# Substitutions in a minibinder against a Rothia HipA-family toxin

This site on a type II toxin-antitoxin HipA-family toxin from Rothia poses a mixed chemical problem: a binder must accommodate greasy helix faces, charged side chains and a strand's polar backbone at once. All structures and outcomes below were computed, and remain unverified by experiment.

Target sequence: MCRSGILIRRFDRYIDEHGIVHRLAAEDACQLSNRYPSDKYLLTAEQCSEALLTQVFSPRIAAPEVFRQFVYAWLTGNGDLHAKNLSIVENRKGQYELSPIYDIPSTAPYGDKSMALLLSGKKDGLSRRRFLTFAHNIGVSSRVAEHVLEEVLTGTEHLAEQAREELPFDSHRMKELLKVLKNRRRSLL

Starting binder, 65 residues: MIQVIIMVINGYFIIFVIGEYSEDLIVIVRESDDGKSLDVEVKDGDKEQKFTAPLKNKVARVELN

A model of the two together, with the target as the first chain:
């Protein structure tokens, strides 16, 4: 069975200087919203963001990073960024921070071309304007949001080339992936 | 056969899974302390496989049994 989109998660542990593993508290956006795991697709991007940002120690630091995660999901063809993929983790000082979100596979090669969650009211056909509206709705200024867009666009500039060279997809799946990457990049320029 | 290919971009991991896998597949990725490899843990149901995969040109690869 070939399935799109999986999974990932949780760096909620650290190893101290003596080699002992310690567990840190972690909560995902479903848990923070009192939703069952089966409801992971029922929240909007805005609702997931609010659930996380009301609990973190520094929402002003976390909000641009939440925004960045959704920009990355769009640009990389990831159709499975949902409420259980977005979480907070307790740091060693007992404060909640946004956890890293970097384990979500791209779903575009398997025909899933939409976002998992509504973002500014849509799951596909997203534009720069819709991303800036989303940023505003979660408390990210236009200046910061545009800076994040520039950073992600620059960092992913060679993604399509690298994917063509490194990924062992057949020609049909590669063509589908590259089309999504190019179109989504264009949509944010 | 299942391959997991991980591209590192700006400190983020972009993960591609090639082959047939269950919806229960979990991939956990960490950068090794030396920055030259990734520690990859793959869970598929009750099975767990761990890898240390070298980074070459910001790409790491693992193959599952």
């Amino acid at each position: 069975m070939c399935r799109s989109g999986i999974l990932i998660r949780r760096f909620d542990r650290y190893i101290d200087e003596h080699g002992i593993v310690h567990r840190l508290a972690a909560e995902d956006a479903c848990q923070l919203s009192n939703r069952y795991p089966s409801d992971k697709y029922l929240l909007t991007a805005e609702q997931c963001s609010e659930a996380l940002l009301t609990q973190v120690f520094s929402p002003r630091i976390a909000a641009p990073e939440v925004f960045r995660q959704f920009v990355y999901a769009w640009l990389t063809g990831n159709g499975d960024l949902h409420a259980k993929n977005l979480s907070i983790v307790e740091n060693r000082k007992g404060q909640y921070e946004l956890s890293p979100i970097y384990d979500i596979p791209s779903t575009a090669p398997y025909g899933d071309k939409s976002m998992a969650l509504l973002l500014s009211g849509k799951k596909d056909g997203l534009s720069r304007r819709r991303f800036l509206t989303f940023a505003h709705n979660i408390g990210v200024s236009s200046r910061v949001a545009e800076h994040v867009l520039e950073e992600v666009l620059t960092g992913t500039e060679h993604l399509a080339e690298q994917a063509r060279e490194e990924l062992p997809f057949d020609s049909h799946r590669m063509k589908e992936l590259l089309k999504v990457l190019k179109n989504r990049r264009r949509s944010l320029l | 056969m299942i391959q997991v290919i991980i591209m590192v971009i700006n400190g983020y991991f972009i993960i591609f899974v090639i082959g047939e896998y269950s919806e229960d597949l979990i991939v956990i990725v960490r950068e090794s302390d030396d920055g030259k490899s990734l520690d990859v843990e793959v869970k598929d149901g009750d099975k767990e496989q761990k890898f240390t995969a070298p980074l070459k040109n910001k790409v790491a690869r693992v193959e599952l049994n």

Each trial altered the parent sequence, meaning the best design up to that point. Substituted residues always belong to the binder.

## Trial 1: Phe13 to Leu, Phe16 to Tyr, Tyr21 to His

Phe13 lay against target Tyr102, loop residue Tyr21 against target Ile6, and Phe16 among target Ser106, Pro109, Leu167, Phe169 and Leu177. Judged against the parent sequence, the substitutions diminished predicted binding. No reliable pose emerged. A hydroxyl may have suited Phe16's largely nonpolar surroundings poorly, although no substitution was isolated.

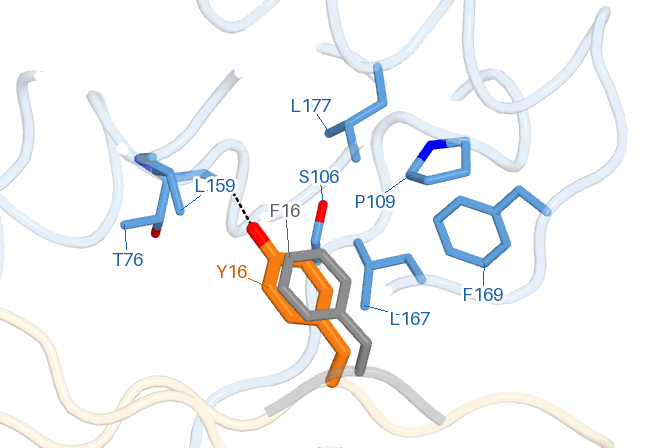
Phe16 to Tyr near target Leu167, Phe169 and Leu177, with the old side chain gray, the new orange and target residues blue. The close-ups each come from a single predicted structure, whose polar contacts are dashed; a bond that most other predictions lack is treated as absent in the text.

## Trial 2: Phe13 to Trp, Glu23 to Val, Ile26 to Asn

Phe13 contacted target Tyr102, Ile26 grazed target Leu7 and Arg9, and Glu23 had no lasting partner. Bearing these substitutions, the binder was predicted to bind about as strongly. Trp13 and Val23 made only faint contacts and Asn26 no steady ones, while Gly19 and Tyr21 engaged target Tyr110, possibly offsetting the lost packing.

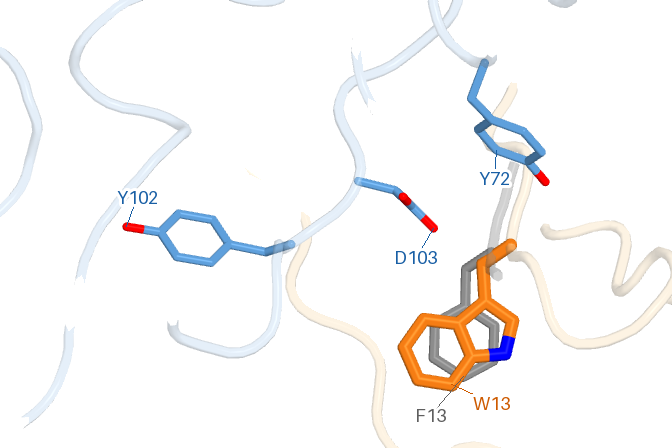
Phe13 to Trp beside target Tyr72, Tyr102 and Asp103.

## Trial 3: Ile18 to Val, Lys58 to Leu

Ile18, on the second strand, rested on target Pro168 and Phe169; Lys58 brushed target Gln162. With both replaced, binding was likely to be poorer. The complex could not be modelled confidently. Valine, one carbon shorter, may have covered that hydrophobic patch less well.

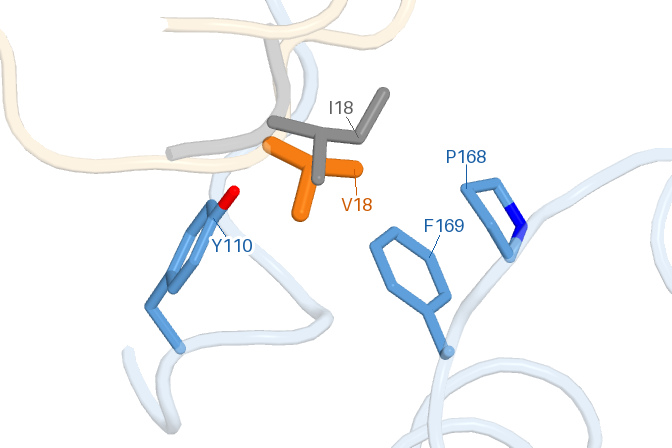
Ile18 to Val near target Pro168 and Phe169.

## Trial 4: Tyr12 to Trp, Tyr21 to Lys, Glu23 to Arg

Tyr12 hydrogen-bonded to target Glu65 and leaned on target Arg68 and Tyr72. Tyr21 met target Ile6, and Glu23 was unengaged. The substitutions conferred essentially no change in predicted binding. Trp12 lay against target Arg68, Gln69 and Tyr72, its broader ring perhaps compensating for the lost hydrogen bond. Lys21 and Arg23 made little or no contact.

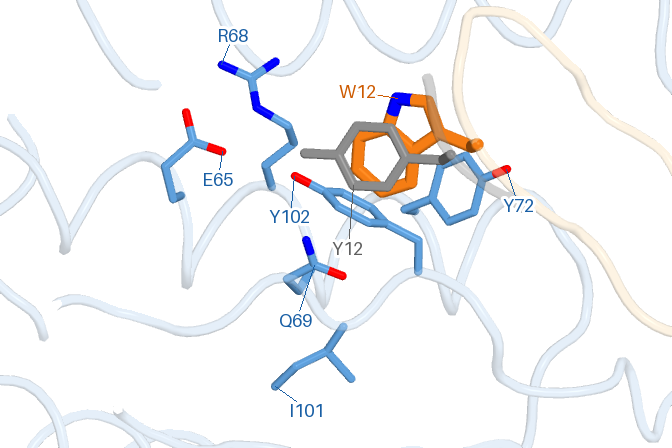
Tyr12 to Trp among target Glu65, Arg68, Gln69 and Tyr72.

## Trial 5: Tyr12 to Leu, Ile15 to Phe

Tyr12 faced target Glu65, Arg68 and Tyr72. Ile15 touched target Ile8, Asp103 and Pro105 and paired its backbone with target Ser106. The variant was expected to bind less strongly. Its placement was uncertain, conceivably because a bulky ring at position 15 hindered backbone pairing.

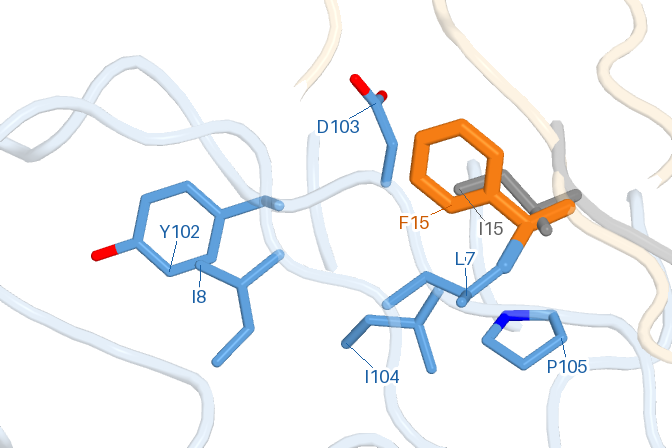
Ile15 to Phe beside target Ile8, Asp103 and Pro105.

## Trial 6: Met7 to Phe, Arg61 to Lys

Met7, on the first strand, contacted target Gln162, Ala163 and Leu167. Arg61 formed a salt bridge and a hydrogen bond with target Glu166. With these substitutions, binding was likely to be better, and both were carried forward. Phe7 additionally reached target Leu159 and Glu166, while Lys61 preserved both polar interactions. The rigid ring plausibly covered the helix more fully, though Ile9 and Phe16 each lost some packing.

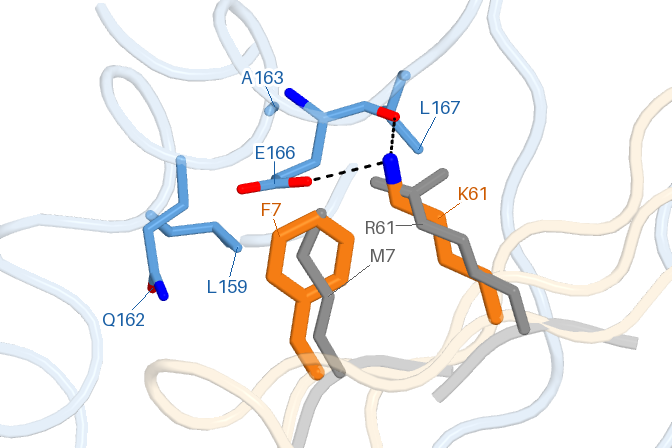
Met7 to Phe and Arg61 to Lys near target Leu159, Glu166 and Leu167.

## Trial 7: Ile15 to Met, Phe16 to Leu, Asn57 to Arg

Ile15 now skimmed target Ile104 to Ser106, Phe16 rested on target Leu167 and Leu177, and Asn57 grazed target Gln162. Against the parent sequence, predicted binding was greatly diminished. No dependable pose resulted. Losing both an aromatic ring and a strand-favoring branched residue may have loosened the second strand.

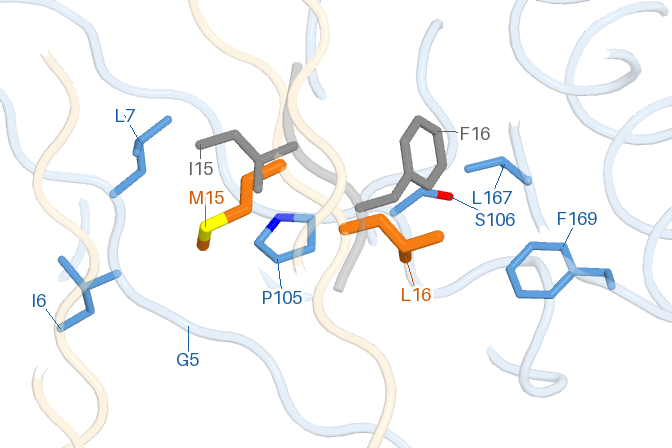
Ile15 to Met and Phe16 to Leu near target Pro105, Ser106 and Leu167.

## Trial 8: Ile9 to Met, Ile18 to Leu, Glu20 to Arg

Ile9 contacted target Gly155 and Thr156, Ile18 covered target Pro168 and Phe169, and Glu20 hydrogen-bonded to the backbone of target Met1. The substituted binder was predicted to bind less strongly. Met9 moved to target Leu159 and Gln162, Leu18 kept its packing and added a backbone hydrogen bond to target Tyr110, and Arg20 disengaged. Altered fit or charge reversal could have been responsible.

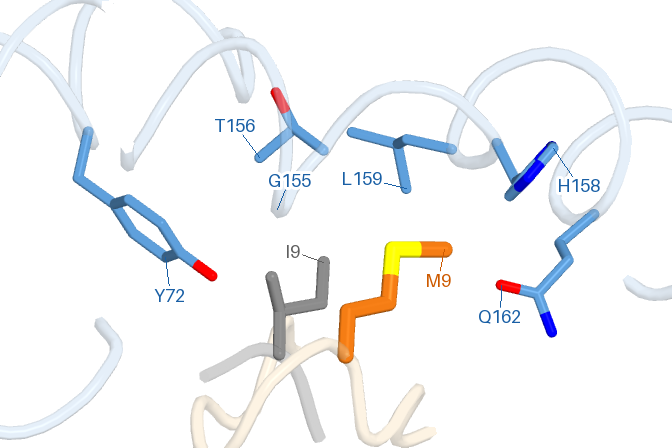
Ile9 to Met near target Gly155, Thr156, Leu159 and Gln162.

## Trial 9: Tyr12 to Met, Glu20 to Asn

Tyr12 hydrogen-bonded to target Glu65 and Arg68 and touched target Tyr72; Glu20 held target Met1. With both replaced, binding was likely to be comparable. Met12 retained only Tyr72, and Asn20 let go. The binder shifted, bringing Ile9 onto target Leu159 and Tyr21 onto target Tyr110, which suggested that the lost hydrogen bonds were replaceable.

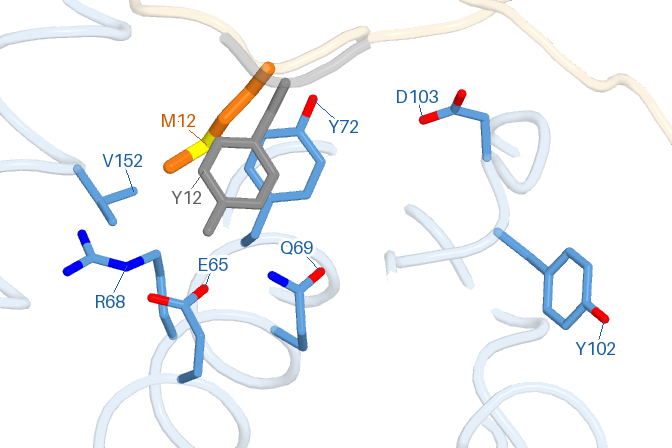
Tyr12 to Met beside target Glu65, Arg68 and Tyr72.

## Trial 10: Phe7 to Leu, Phe16 to Val

Phe7 spanned the target surface from Leu159 to Leu167, and Phe16 met target Leu167 and Leu177. These substitutions sharply diminished predicted binding. The model could not place the binder reliably, probably because two smaller side chains left the hydrophobic surface underfilled.

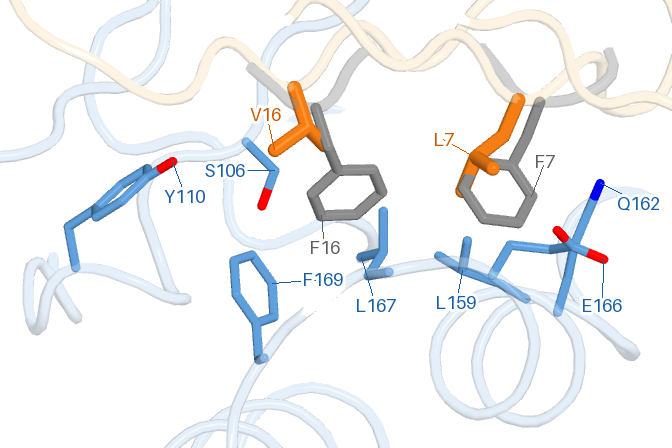
Phe7 to Leu and Phe16 to Val around target Leu159, Leu167 and Phe169.

## Trial 11: Val27 to Met, Lys61 to Asn

Val27, on the third strand, paired its backbone with target Ile8, and Lys61 formed the salt bridge with target Glu166. The variant was expected to bind less strongly. The Met27 backbone bonded to target Tyr102 instead, and the short, neutral Asn61 had no steady partner. Losing the charge pair was a plausible cause.

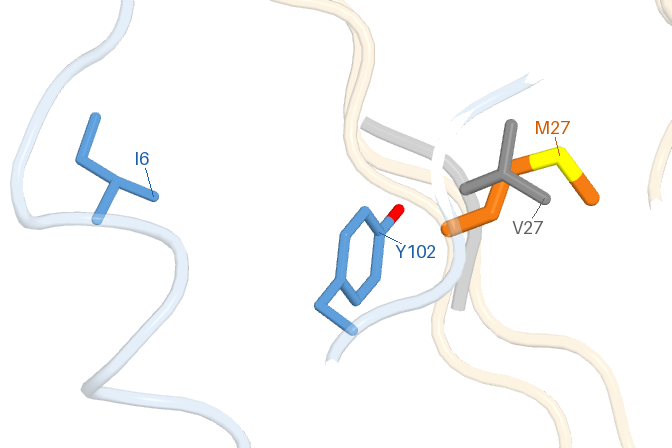
Val27 to Met near target Ile6 and Tyr102.

## Trial 12: Gly19 to Leu, Glu20 to Arg, Val59 to Phe

In the loop after the second strand, Gly19 brushed target Cys2 and Glu20 held target Met1; Val59 lay against target Glu166. With all three replaced, binding was likely to be much poorer. No trustworthy pose was obtained. The loop may have needed glycine's flexibility, or the larger side chains may have crowded the interface.

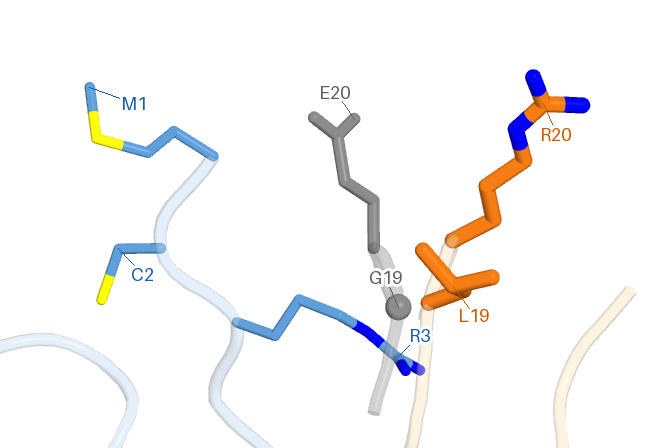
Gly19 to Leu and Glu20 to Arg near target Met1, Cys2 and Arg3.

## Trial 13: Val17 to Pro, Ile28 to Asp

Val17 grazed target Tyr110, and Ile28 rested on target Ile8 and Arg9. Together the substitutions improved predicted binding and entered the parent sequence. Pro17 made only light contacts, and Asp28 sat near the like-charged target Asp103, so neither side chain explained the gain. Tyr12 traded its hydrogen bonds for packing against target Tyr102 and Ile104, and the Phe13 backbone paired with Tyr102. Better strand pairing may have outweighed the repulsion.

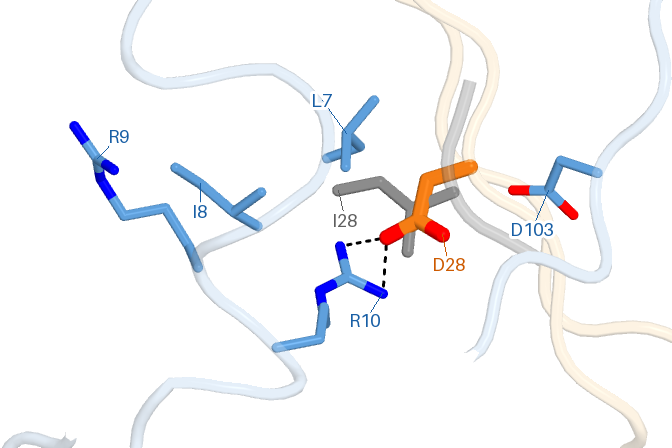
Ile28 to Asp near target Ile8, Arg9 and Asp103.

## Trial 14: Ile9 to Thr, Asn10 to Asp, Asp28 to Glu

Ile9 contacted target Gly155 and Thr156, Asn10 skimmed target Tyr72, Glu151 and Gly155, and Asp28 neighbored target Asp103. Bearing these substitutions, the binder was predicted to bind far less strongly. Its pose was unresolved. Reduced hydrophobic packing, a new carboxylate near Glu151 and a longer one near Asp103 could each have contributed.

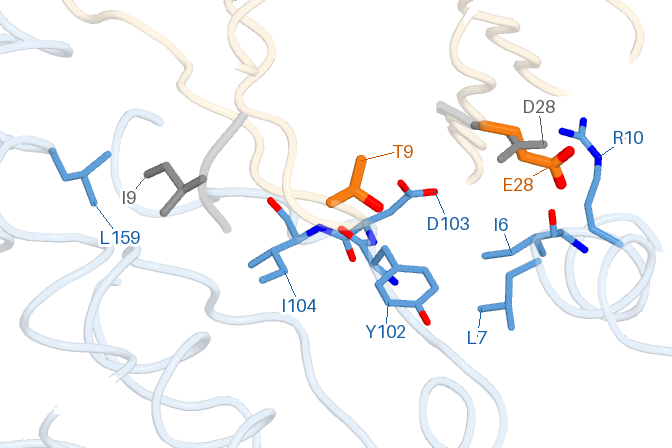
Ile9 to Thr and Asp28 to Glu, overlaid on the parent's pose, with target Asp103 and Leu159.

## Trial 15: Asn10 to Gly, Ile14 to Leu

Asn10 lightly touched target Tyr72, Glu151 and Gly155, while Ile14 nestled against target Thr76 and Ile104. With both replaced, binding was likely to be poorer. Gly10 remained peripheral, and Leu14 exchanged Ile104 for target Leu159. Leucine's different branching may have supported the strand pairing less well.

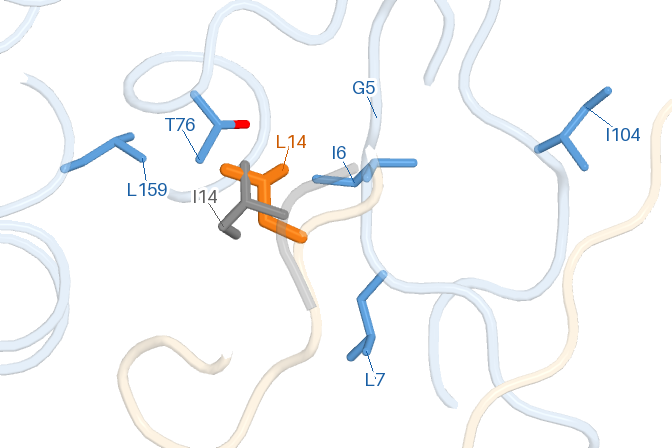
Ile14 to Leu among target Thr76, Ile104 and Leu159.

## Trial 16: Tyr12 to Asp, Glu41 to Tyr, Asn57 to Asp

Tyr12 lay among target Arg68, Tyr72, Tyr102 and Ile104; Glu41 had no partner, and Asn57 brushed target Gln162. The substitutions diminished predicted binding. Asp12 hydrogen-bonded to Tyr72 but lost the other packing, and Phe13 lost its backbone bonds to Tyr102 and Ile104. Contacts at positions 41 and 57 were unchanged, suggesting that a small, charged residue suited position 12 poorly.

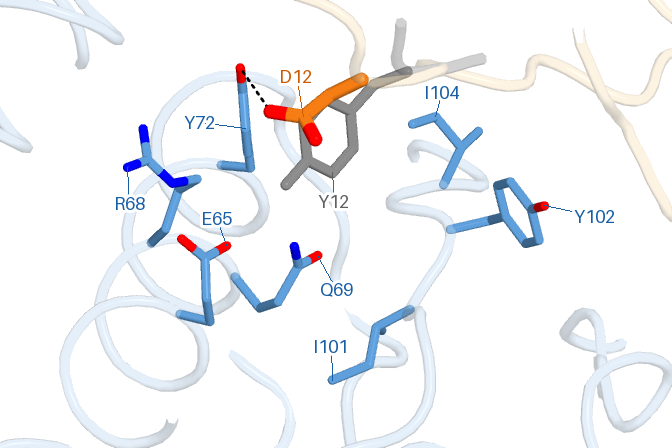
Tyr12 to Asp among target Arg68, Tyr72, Tyr102 and Ile104.

## Trial 17: Met1 to Ser, Tyr21 to Asn, Asp39 to Phe

Binder Met1 and Asp39 had no lasting target contacts, and Tyr21 grazed target Tyr110. The variant was predicted to bind more strongly, and all three substitutions were kept. None of the new residues held the target, but Ser22 and Glu23 engaged Tyr110, and the Val29 backbone hydrogen-bonded to target Asp103. The benefit was presumably indirect, perhaps through loop rearrangement.

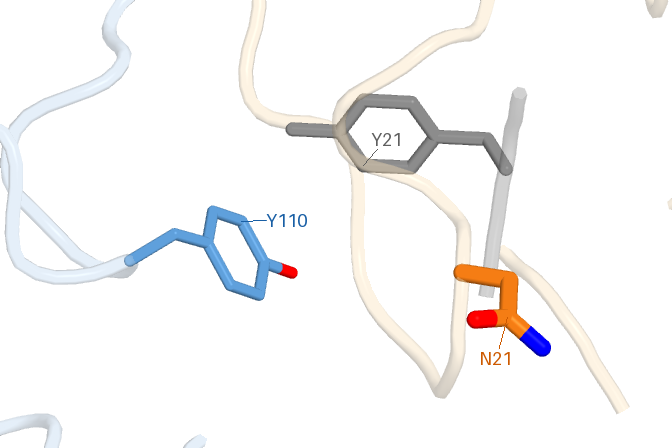
Tyr21 to Asn near target Tyr110.

## Final design and target preferences

The best design combined the substitutions of trials 6, 13 and 17. It was confidently modelled and predicted to bind far better than the starting binder.

Final sequence: SIQVIIFVINGYFIIFPIGENSEDLIVDVRESDDGKSLFVEVKDGDKEQKFTAPLKNKVAKVELN

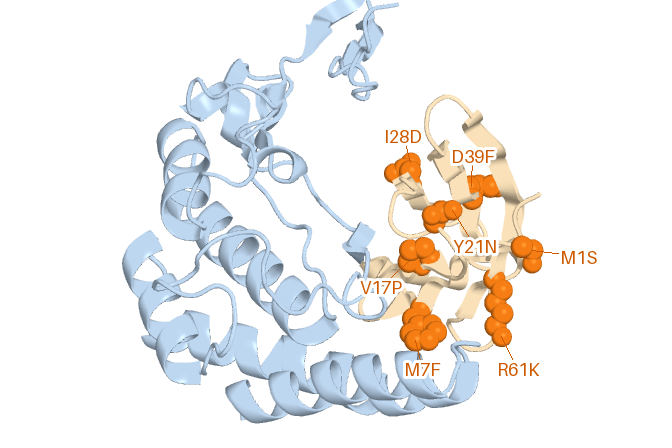
The final complex, with the target pale blue, the binder pale orange and side chains differing from the start as orange spheres.

The predictions favored a binder strand paired with target Tyr102, Ile104 and Ser106 through the backbones of Phe13 and Ile15, flanked by hydrophobic side chains. These included aromatic rings at positions 7 and 16 around target Leu167, and isoleucines at 9, 14 and 18 against target Gly155, Ile104 and Phe169, respectively. Position 12 accepted large residues (Tyr, Trp or Met) beside target Tyr72. A cation at 61 complemented target Glu166, and binder residues 17, 19, 22 and 23 gathered around target Tyr110.

The predictions disfavored replacing Phe16 or the interface isoleucines, neutralizing position 61, enlarging Gly19, and introducing Arg at 20 or Asp at 10 or 12. Because substitutions were always made in groups, these individual preferences remained inferences.